The target is the bacterial chaperone NapD.

Target sequence: MDISGLIIDTQEGAMDRVAAAVAALDGVEILRTVEPSRLLALVEADGIDPSMQLTEQIWAIPGVAAINLTCHYHDVEGDDDRRAGGAASLVDRIAPGRR

Starting nanobody, numbered sequentially along the chain: QVQLQESGGGLVQAGGSLRLSCAASGRTYSIFSSGWFRKAPGKEREFVAAINLIDGTTYYADSVKGRFAFSRDNAKNTVYLQMNSLKPEDTAVYYCVASDALYRDLSRSSRYNYWGQGTQVTVSS

A model of the two together, with the target as the first chain:
């Protein structure tokens, strides 16, 4: 399991179009929008390679100007589980008012 | 947290070649871009080359285009700069850089939050 928090910066005037395209991606959830041109998104995938493929799809959306990684959780097969509370705990920490 | 270690610098005669290596360690699977900058005495830091690690696209400064080639080995978390047809004006300290961010313009040093210690390249005439 691979979970990434991304800040997506958009070109001027592109936020609504980019947000709609990002929200349509399977495994990507918009957690909040920040005016005038910034999205906070969560990417969940079954490993690093699928996560990078989703990030590439975001990069390809017309109007995306930058992508910044804000947090990352990765649980590889055979590694010890941390007591971090998984995806739900991560979402609570980065978007505490969302629920 | 990413650490970058350059190697492969040295002294070479004009027309010669060197290959610089930059090995990354730490949380390397979240790096979205990497590149090379160089600093010569009395000059500002100069962009040399970059790679978008998401889609594999490479970019070069005009002064090195056709002579330098950027490549990567993902299995070793290492990027390379092959420098051919070296000239005395290529003499500089070369810095490997990386970022967990991706931008349309990768030529600005402010785009990169991880920097190696630098490796000296000296091209004699």
């Amino acid at each position: 399991m691979d979970i990434s928090g991304l800040i997506i910066d958009t070109q001027e005037g592109a936020m609504d179009r980019v947000a709609a395209a990002v929200a349509a991606l399977d495994g990507v959830e918009i957690l909040r929008t920040v005016e005038p041109s910034r999205l906070l998104a969560l990417v969940e995938a079954d490993g690093i390679d699928p996560s990078m493929q989703l990030t590439e799809q975001i990069w390809a959306i017309p109007g995306v100007a930058a992508i910044n990684l804000t947090c990352h959780y990765h649980d590889v097969e055979g590694d010890d589980d941390r007591r971090a509370g998984g995806a739900a705990s991560l979402v609570d920490r980065i978007a505490p008012g969302r629920r | 947290q990413v650490q970058l270690q350059e190697s492969g610098g040295g002294l070479v005669q004009a027309g010669g070649s060197l290959r610089l290596s930059c090995a990354a360690s730490g949380r390397t699977y979240s790096i979205f871009s990497s590149g090379w900058f160089r600093k010569a005495p009395g000059k500002e830091r100069e962009f040399v080359a970059a790679i978008n690690l998401i889609d594999g696209t490479t970019y070069y400064a005009d002064s090195v285009k056709g002579r330098f080639a950027f490549s990567r080995d993902n299995a070793k978390n290492t990027v390379y700069l092959q420098m051919n047809s070296l000239k005395p004006e290529d003499t500089a300290v070369y810095y490997c850089v990386a970022s967990d961010a991706l931008y349309r313009d990768l030529s600005r040093s402010s785009r990169y939050n991880y920097w190696g210690q630098g490796t000296q390249v000296t091209v004699s005439s």

All the structures and binding outcomes described here come from computation, and none has been measured.

The first candidate makes three mutations in the nanobody, Tyr29Ser, Ala101Ser and Arg104Met, and is predicted to bind far worse than the starting design, our initial reference. In that design, Tyr29 in CDR1 rests against the target's Ile48, His72 and His74, and Ala101 in CDR3 touches the target's Asn68. Nearby, Arg104 lies against NapD's Trp59 and hydrogen bonds to the backbone of its Trp59 and Val64. Serine cannot replace an aromatic surface, and methionine cannot donate those bonds. Either loss could matter, but the candidate has no reliable pose and the blame cannot be divided.

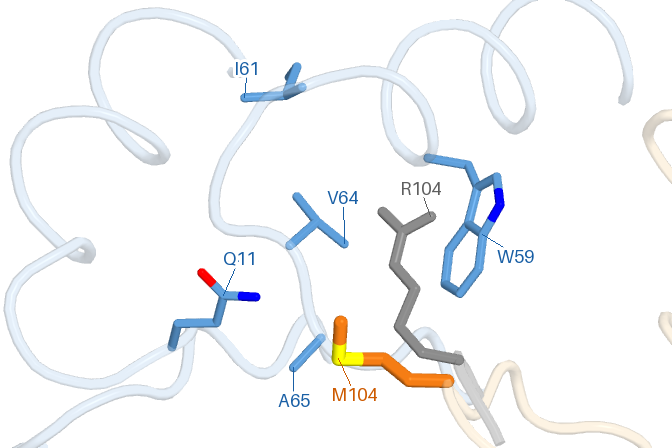
Arg104Met laid onto the reference pose near the target's Trp59, Val64 and Ala65, with the old side chain gray, the new one orange and target residues blue. The close-ups each come from a single predicted structure, whose polar contacts are dashed; a bond that most other predictions lack is treated as absent in the text.

Tyr103Arg, in CDR3, is predicted to bind worse. Both side chains sit against the target's Ala66, so the contacts alone do not explain the drop. A flat, fairly rigid ring may cover this small nonpolar residue better than a flexible, charged chain does.

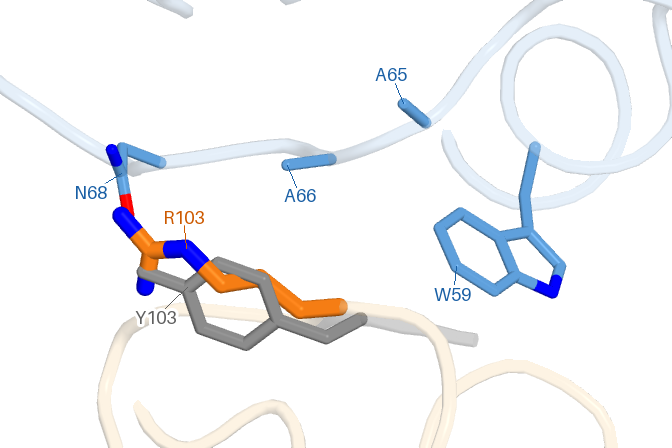
Tyr103Arg with the target's Trp59, Ala65, Ala66 and Asn68.

With Ile54Phe, in CDR2, predicted binding is much worse. The nanobody's isoleucine fits against Thr55 and Glu56 on a NapD helix, whereas the phenylalanine version finds no convincing placement on the target. The likely reading is that there is too little room beside this helix for a ring.

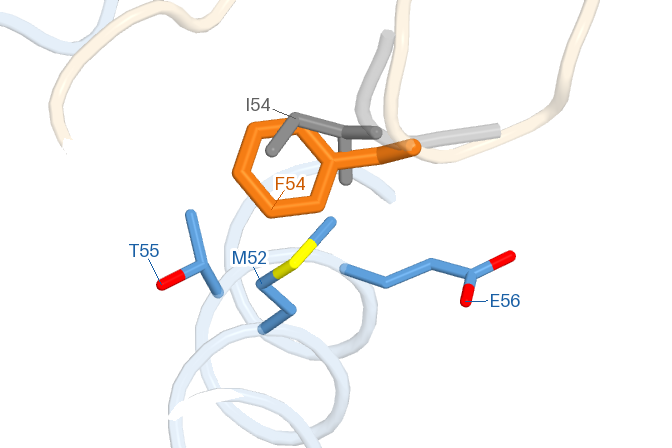
Ile54Phe overlaid on the reference pose, beside the target's Met52, Thr55 and Glu56.

Leu102Phe is also predicted to bind far worse. In the reference, this CDR3 leucine leans on the target's Trp59 while its backbone hydrogen bonds to the backbone of the target's Ile67. Phenylalanine is hydrophobic too, but the model can no longer place the nanobody with confidence. A residue held by its backbone has little freedom to shift, which may make a larger side chain hard to accommodate.

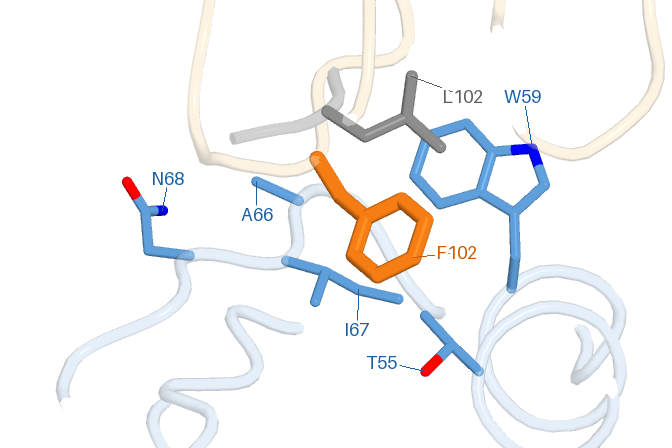
Leu102Phe overlaid on the reference pose, with the target's Trp59, Ala66 and Ile67.

The next candidate combines Ile54Trp, Asp100Tyr and Leu102Tyr, and the prediction is far worse binding. Alongside the two positions just tested, it changes the nanobody's Asp100, which touches the target's Leu69 and pairs with it backbone to backbone. No dependable pose emerges. Crowding would fit the earlier results with rings at 54 and 102, but Asp100Tyr cannot be judged separately.

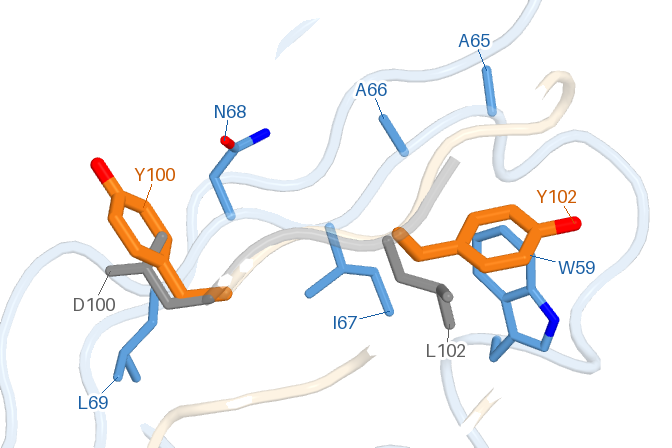
Leu102Tyr and Asp100Tyr laid onto the reference pose, near the target's Trp59, Ile67, Asn68 and Leu69.

Thr58Ile leaves predicted binding about the same. Neither residue at this CDR2 position makes a lasting contact with NapD, so the extra hydrophobic surface has no evident partner. The pose shifts, but the reference stays as it is.

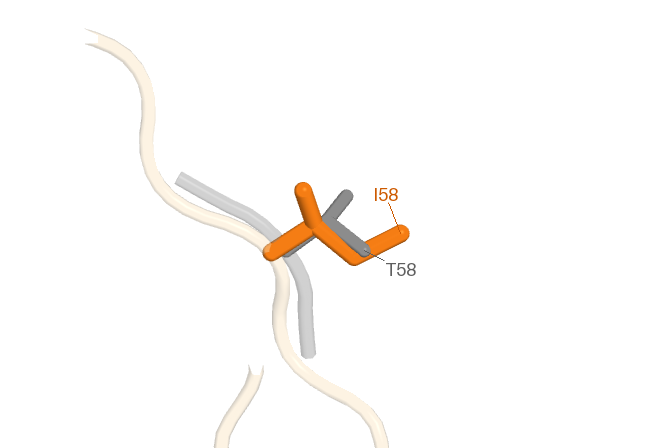
Thr58Ile, with no target residue close enough to be drawn.

For Phe32Trp, in CDR1, the prediction is again essentially unchanged. Tryptophan occupies the same largely hydrophobic patch as phenylalanine, formed by the target's Leu6, Thr55, Ile67 and Leu69. Elsewhere, the nanobody's Asp55 settles against the target's Trp59 and hydrogen bonds to it. The patch appears to accept either ring, but the added contacts bring no clear benefit and the mutation is not kept.

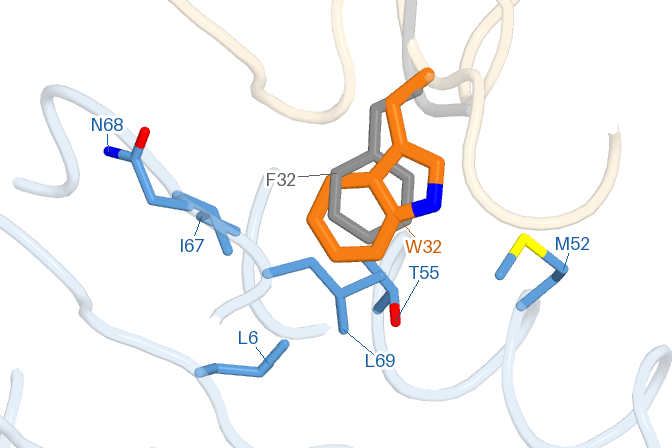
Phe32Trp among the target's Leu6, Thr55, Ile67 and Leu69.

Arg104Ser is predicted to bind far worse. Serine is too short to reproduce arginine's packing on the target's Trp59 or its reach to the backbone of the target's Trp59 and Val64, and the pose becomes uncertain. Since this mutation comes alone, it suggests that the arginine is an anchor, and that losing it may have been enough to undo the first candidate.

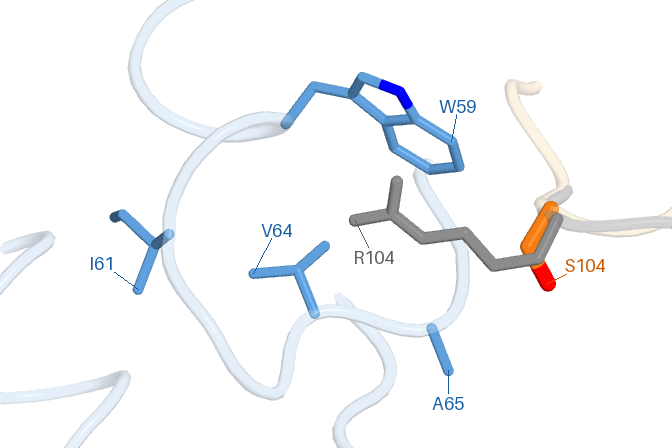
Arg104Ser overlaid on the reference pose, with the target's Trp59, Ile61, Val64 and Ala65.

Ile54Val is predicted to bind better, and it becomes the reference. Valine touches the same target residues as isoleucine, Thr55 and Glu56, while being one carbon smaller. Those contacts do not explain the gain, but together with the phenylalanine result it suggests a tight spot where a compact side chain sits more comfortably.

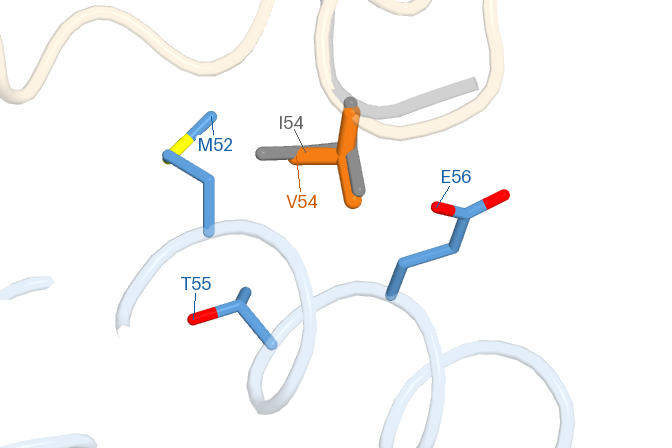
Ile54Val beside the target's Met52, Thr55 and Glu56.

One position along CDR2, Asp55Gly makes predicted binding far worse. The aspartate only grazes the target's Glu56 and Trp59, and glycine keeps just the faint contact with Glu56. Meanwhile, the target's Ile67 loses contact with the nanobody's Phe32 and gains it with the side of Leu102. These modest changes do not account for so large a drop, though glycine could loosen the loop.

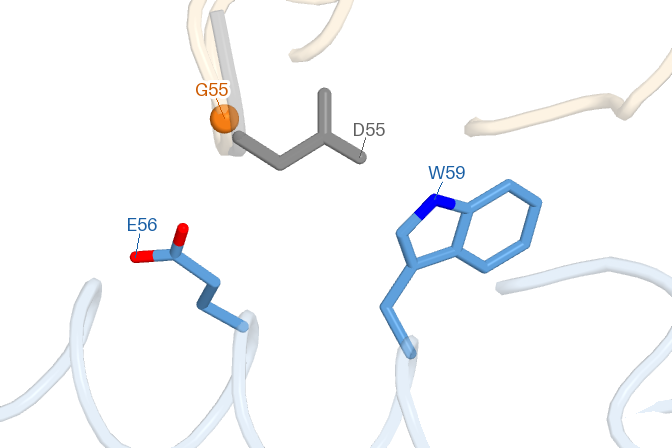
Asp55Gly near the target's Glu56 and Trp59.

Tyr103Arg, now made in the Val54 reference, is once more predicted to bind worse. Here the tyrosine both covers the target's Ala66 and hydrogen bonds to its Asn68, and arginine retains only the Ala66 contact. The lost bond may contribute, but arginine also fared worse when there was no such bond to lose, so a preference for the ring fits both results better.

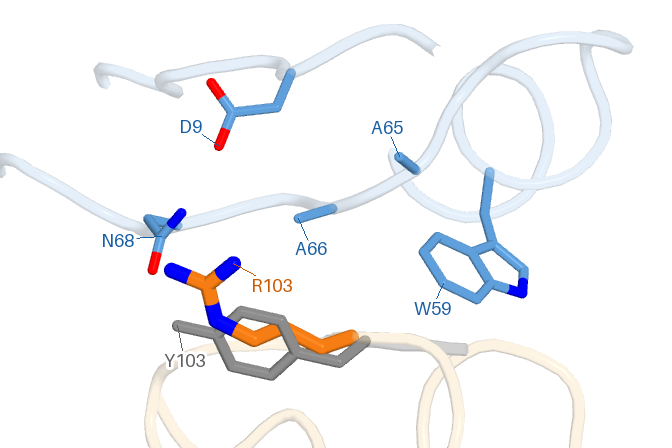
Tyr103Arg with the target's Asp9, Trp59, Ala66 and Asn68.

Together, Asp55Gly, Asp100Asn and Tyr112Phe give a candidate that is predicted to bind better, and all three carry forward into the new reference. Asn100 preserves the backbone pairing with the target's Leu69 and, in place of aspartate's packing there, adds a hydrogen bond to that residue's backbone. This makes chemical sense, because an amide can donate a hydrogen bond where a carboxylate cannot. Position 112 in CDR3 has no steady contact with NapD before or after.

The nanobody's Gly55 behaves as it did alone, and the target's Ile67 again trades Phe32 for Leu102 as a packing partner. Yet the outcome is reversed, so the effect of the glycine evidently depends on its company. Asn100 offers the most visible explanation, but its contribution cannot be separated from that of Phe112.

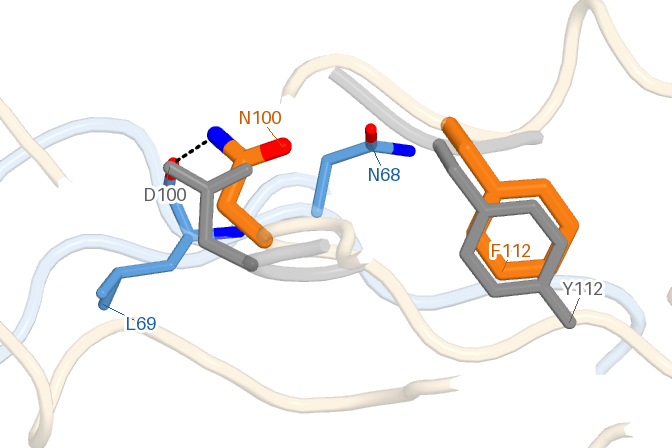
Asp100Asn and Tyr112Phe, with the target's Asn68 and Leu69.

A candidate carrying Ser30Val, Asn52Leu and Tyr103Arg is predicted to bind far worse. Val30 in CDR1 and Leu52 in CDR2 turn glancing contacts into real packing, against the target's Leu69 and Trp59 respectively. Arg103 stays on the target's Ala66, while Arg104 loses the contact it has in the reference with the target's Ala65. Tyr103Arg has been unfavorable alone and probably bears some of the cost. Whatever the other two mutations do individually, their extra hydrophobic contact does not rescue the combination.

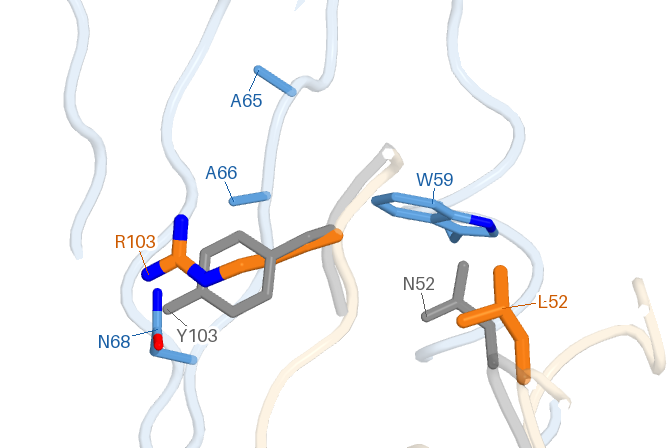
Tyr103Arg and Asn52Leu near the target's Trp59, Ala65, Ala66 and Asn68.

Predicted binding is also far worse with Ser30Tyr, Ala101Arg and Arg104Trp. Large side chains replace the serine that brushes the target's Leu69 and the alanine next to its Asn68, and no trustworthy pose results. Tryptophan at 104 is unlikely to recreate arginine's bonds to the backbone of the target's Trp59 and Val64. That loss could be sufficient, although crowding at the other sites may add to it.

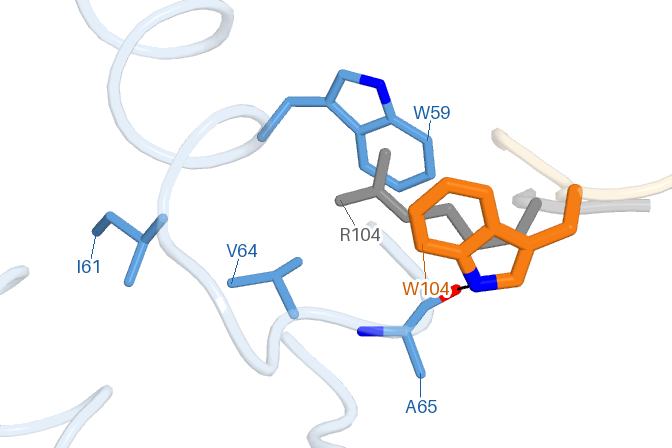
Arg104Trp with the target's Trp59, Ile61, Val64 and Ala65.

Leu53Ala, in CDR2, is predicted to bind better and takes over as the reference. The leucine has no stable contact with NapD, and the alanine only just reaches the target's Met52. The clearer change is next door, where the nanobody's Val54 moves off the target's Thr55 and onto its Trp59. Removing bulk may let the loop settle against the helix in a more favorable way.

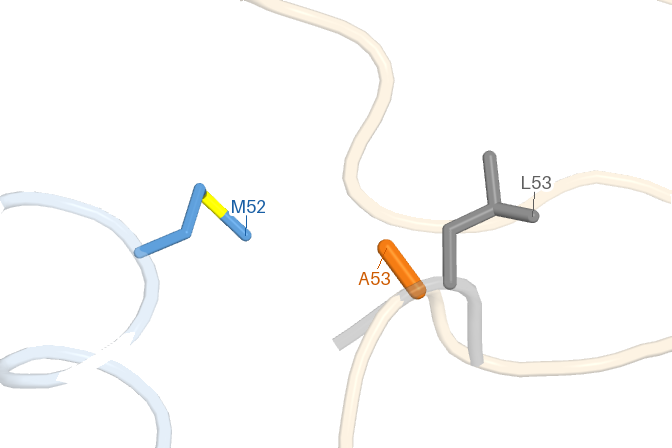
Leu53Ala near the target's Met52.

Gly55Arg is predicted to bind far worse. Where glycine hardly meets the target's Glu56 and Trp59, arginine lies against both and forms a salt bridge with Glu56. At the same time, the nanobody's Val54 loses its contact with the target's Trp59. An exposed salt bridge often gains little because both charges are already well hydrated, and this one may come at the price of better packing beside it.

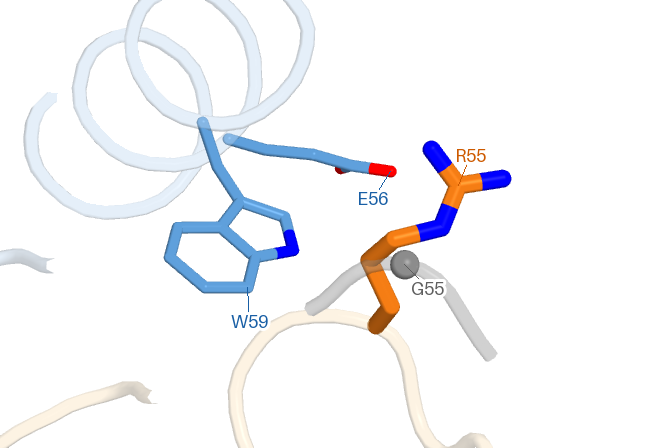
Gly55Arg with the target's Glu56 and Trp59.

The best design overall therefore carries Leu53Ala, Ile54Val, Asp55Gly, Asp100Asn and Tyr112Phe. It has a confidently modelled interface and is predicted to bind far better than the starting nanobody.

Final sequence: QVQLQESGGGLVQAGGSLRLSCAASGRTYSIFSSGWFRKAPGKEREFVAAINAVGGTTYYADSVKGRFAFSRDNAKNTVYLQMNSLKPEDTAVYYCVASNALYRDLSRSSRFNYWGQGTQVTVSS

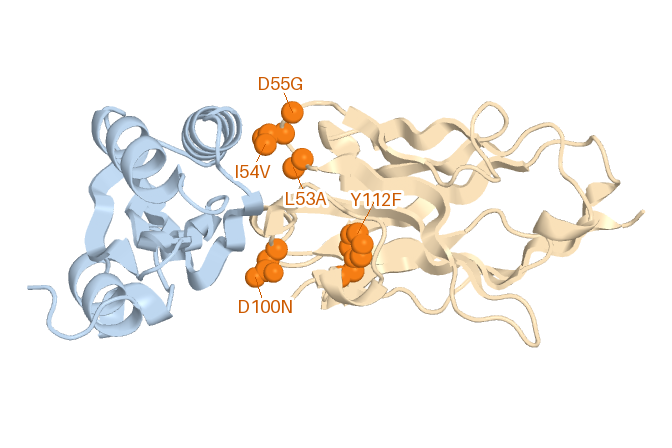
The whole final complex, with NapD pale blue, the nanobody pale orange and the side chains that differ from the start as orange spheres.

Against NapD, the predictions favor a CDR3 that follows the target's strand from Ala65 to Leu69, held by backbone hydrogen bonds from nanobody positions 100 and 102. Asparagine suits 100, at least alongside Gly55 and Phe112, and alanine at 101 sits against the target's Asn68. They favor leucine over a ring at 102, tyrosine over arginine at 103, and above all arginine at 104, where it packs on the target's Trp59 and bonds to the nearby backbone.

In CDR1, the best design keeps an aromatic at 32 on the patch around the target's Leu6 and Leu69, where phenylalanine and tryptophan fare alike. It also keeps Tyr29 against the target's Ile48 and His72, though that position was never tested alone. In CDR2, the predictions favor small side chains beside the target's helix, with alanine at 53 and valine at 54. They argue against rings at 54 or 102, replacing Arg104, and either arginine at 55 or glycine introduced there on its own. Added contacts, even a salt bridge, do not by themselves improve predicted binding.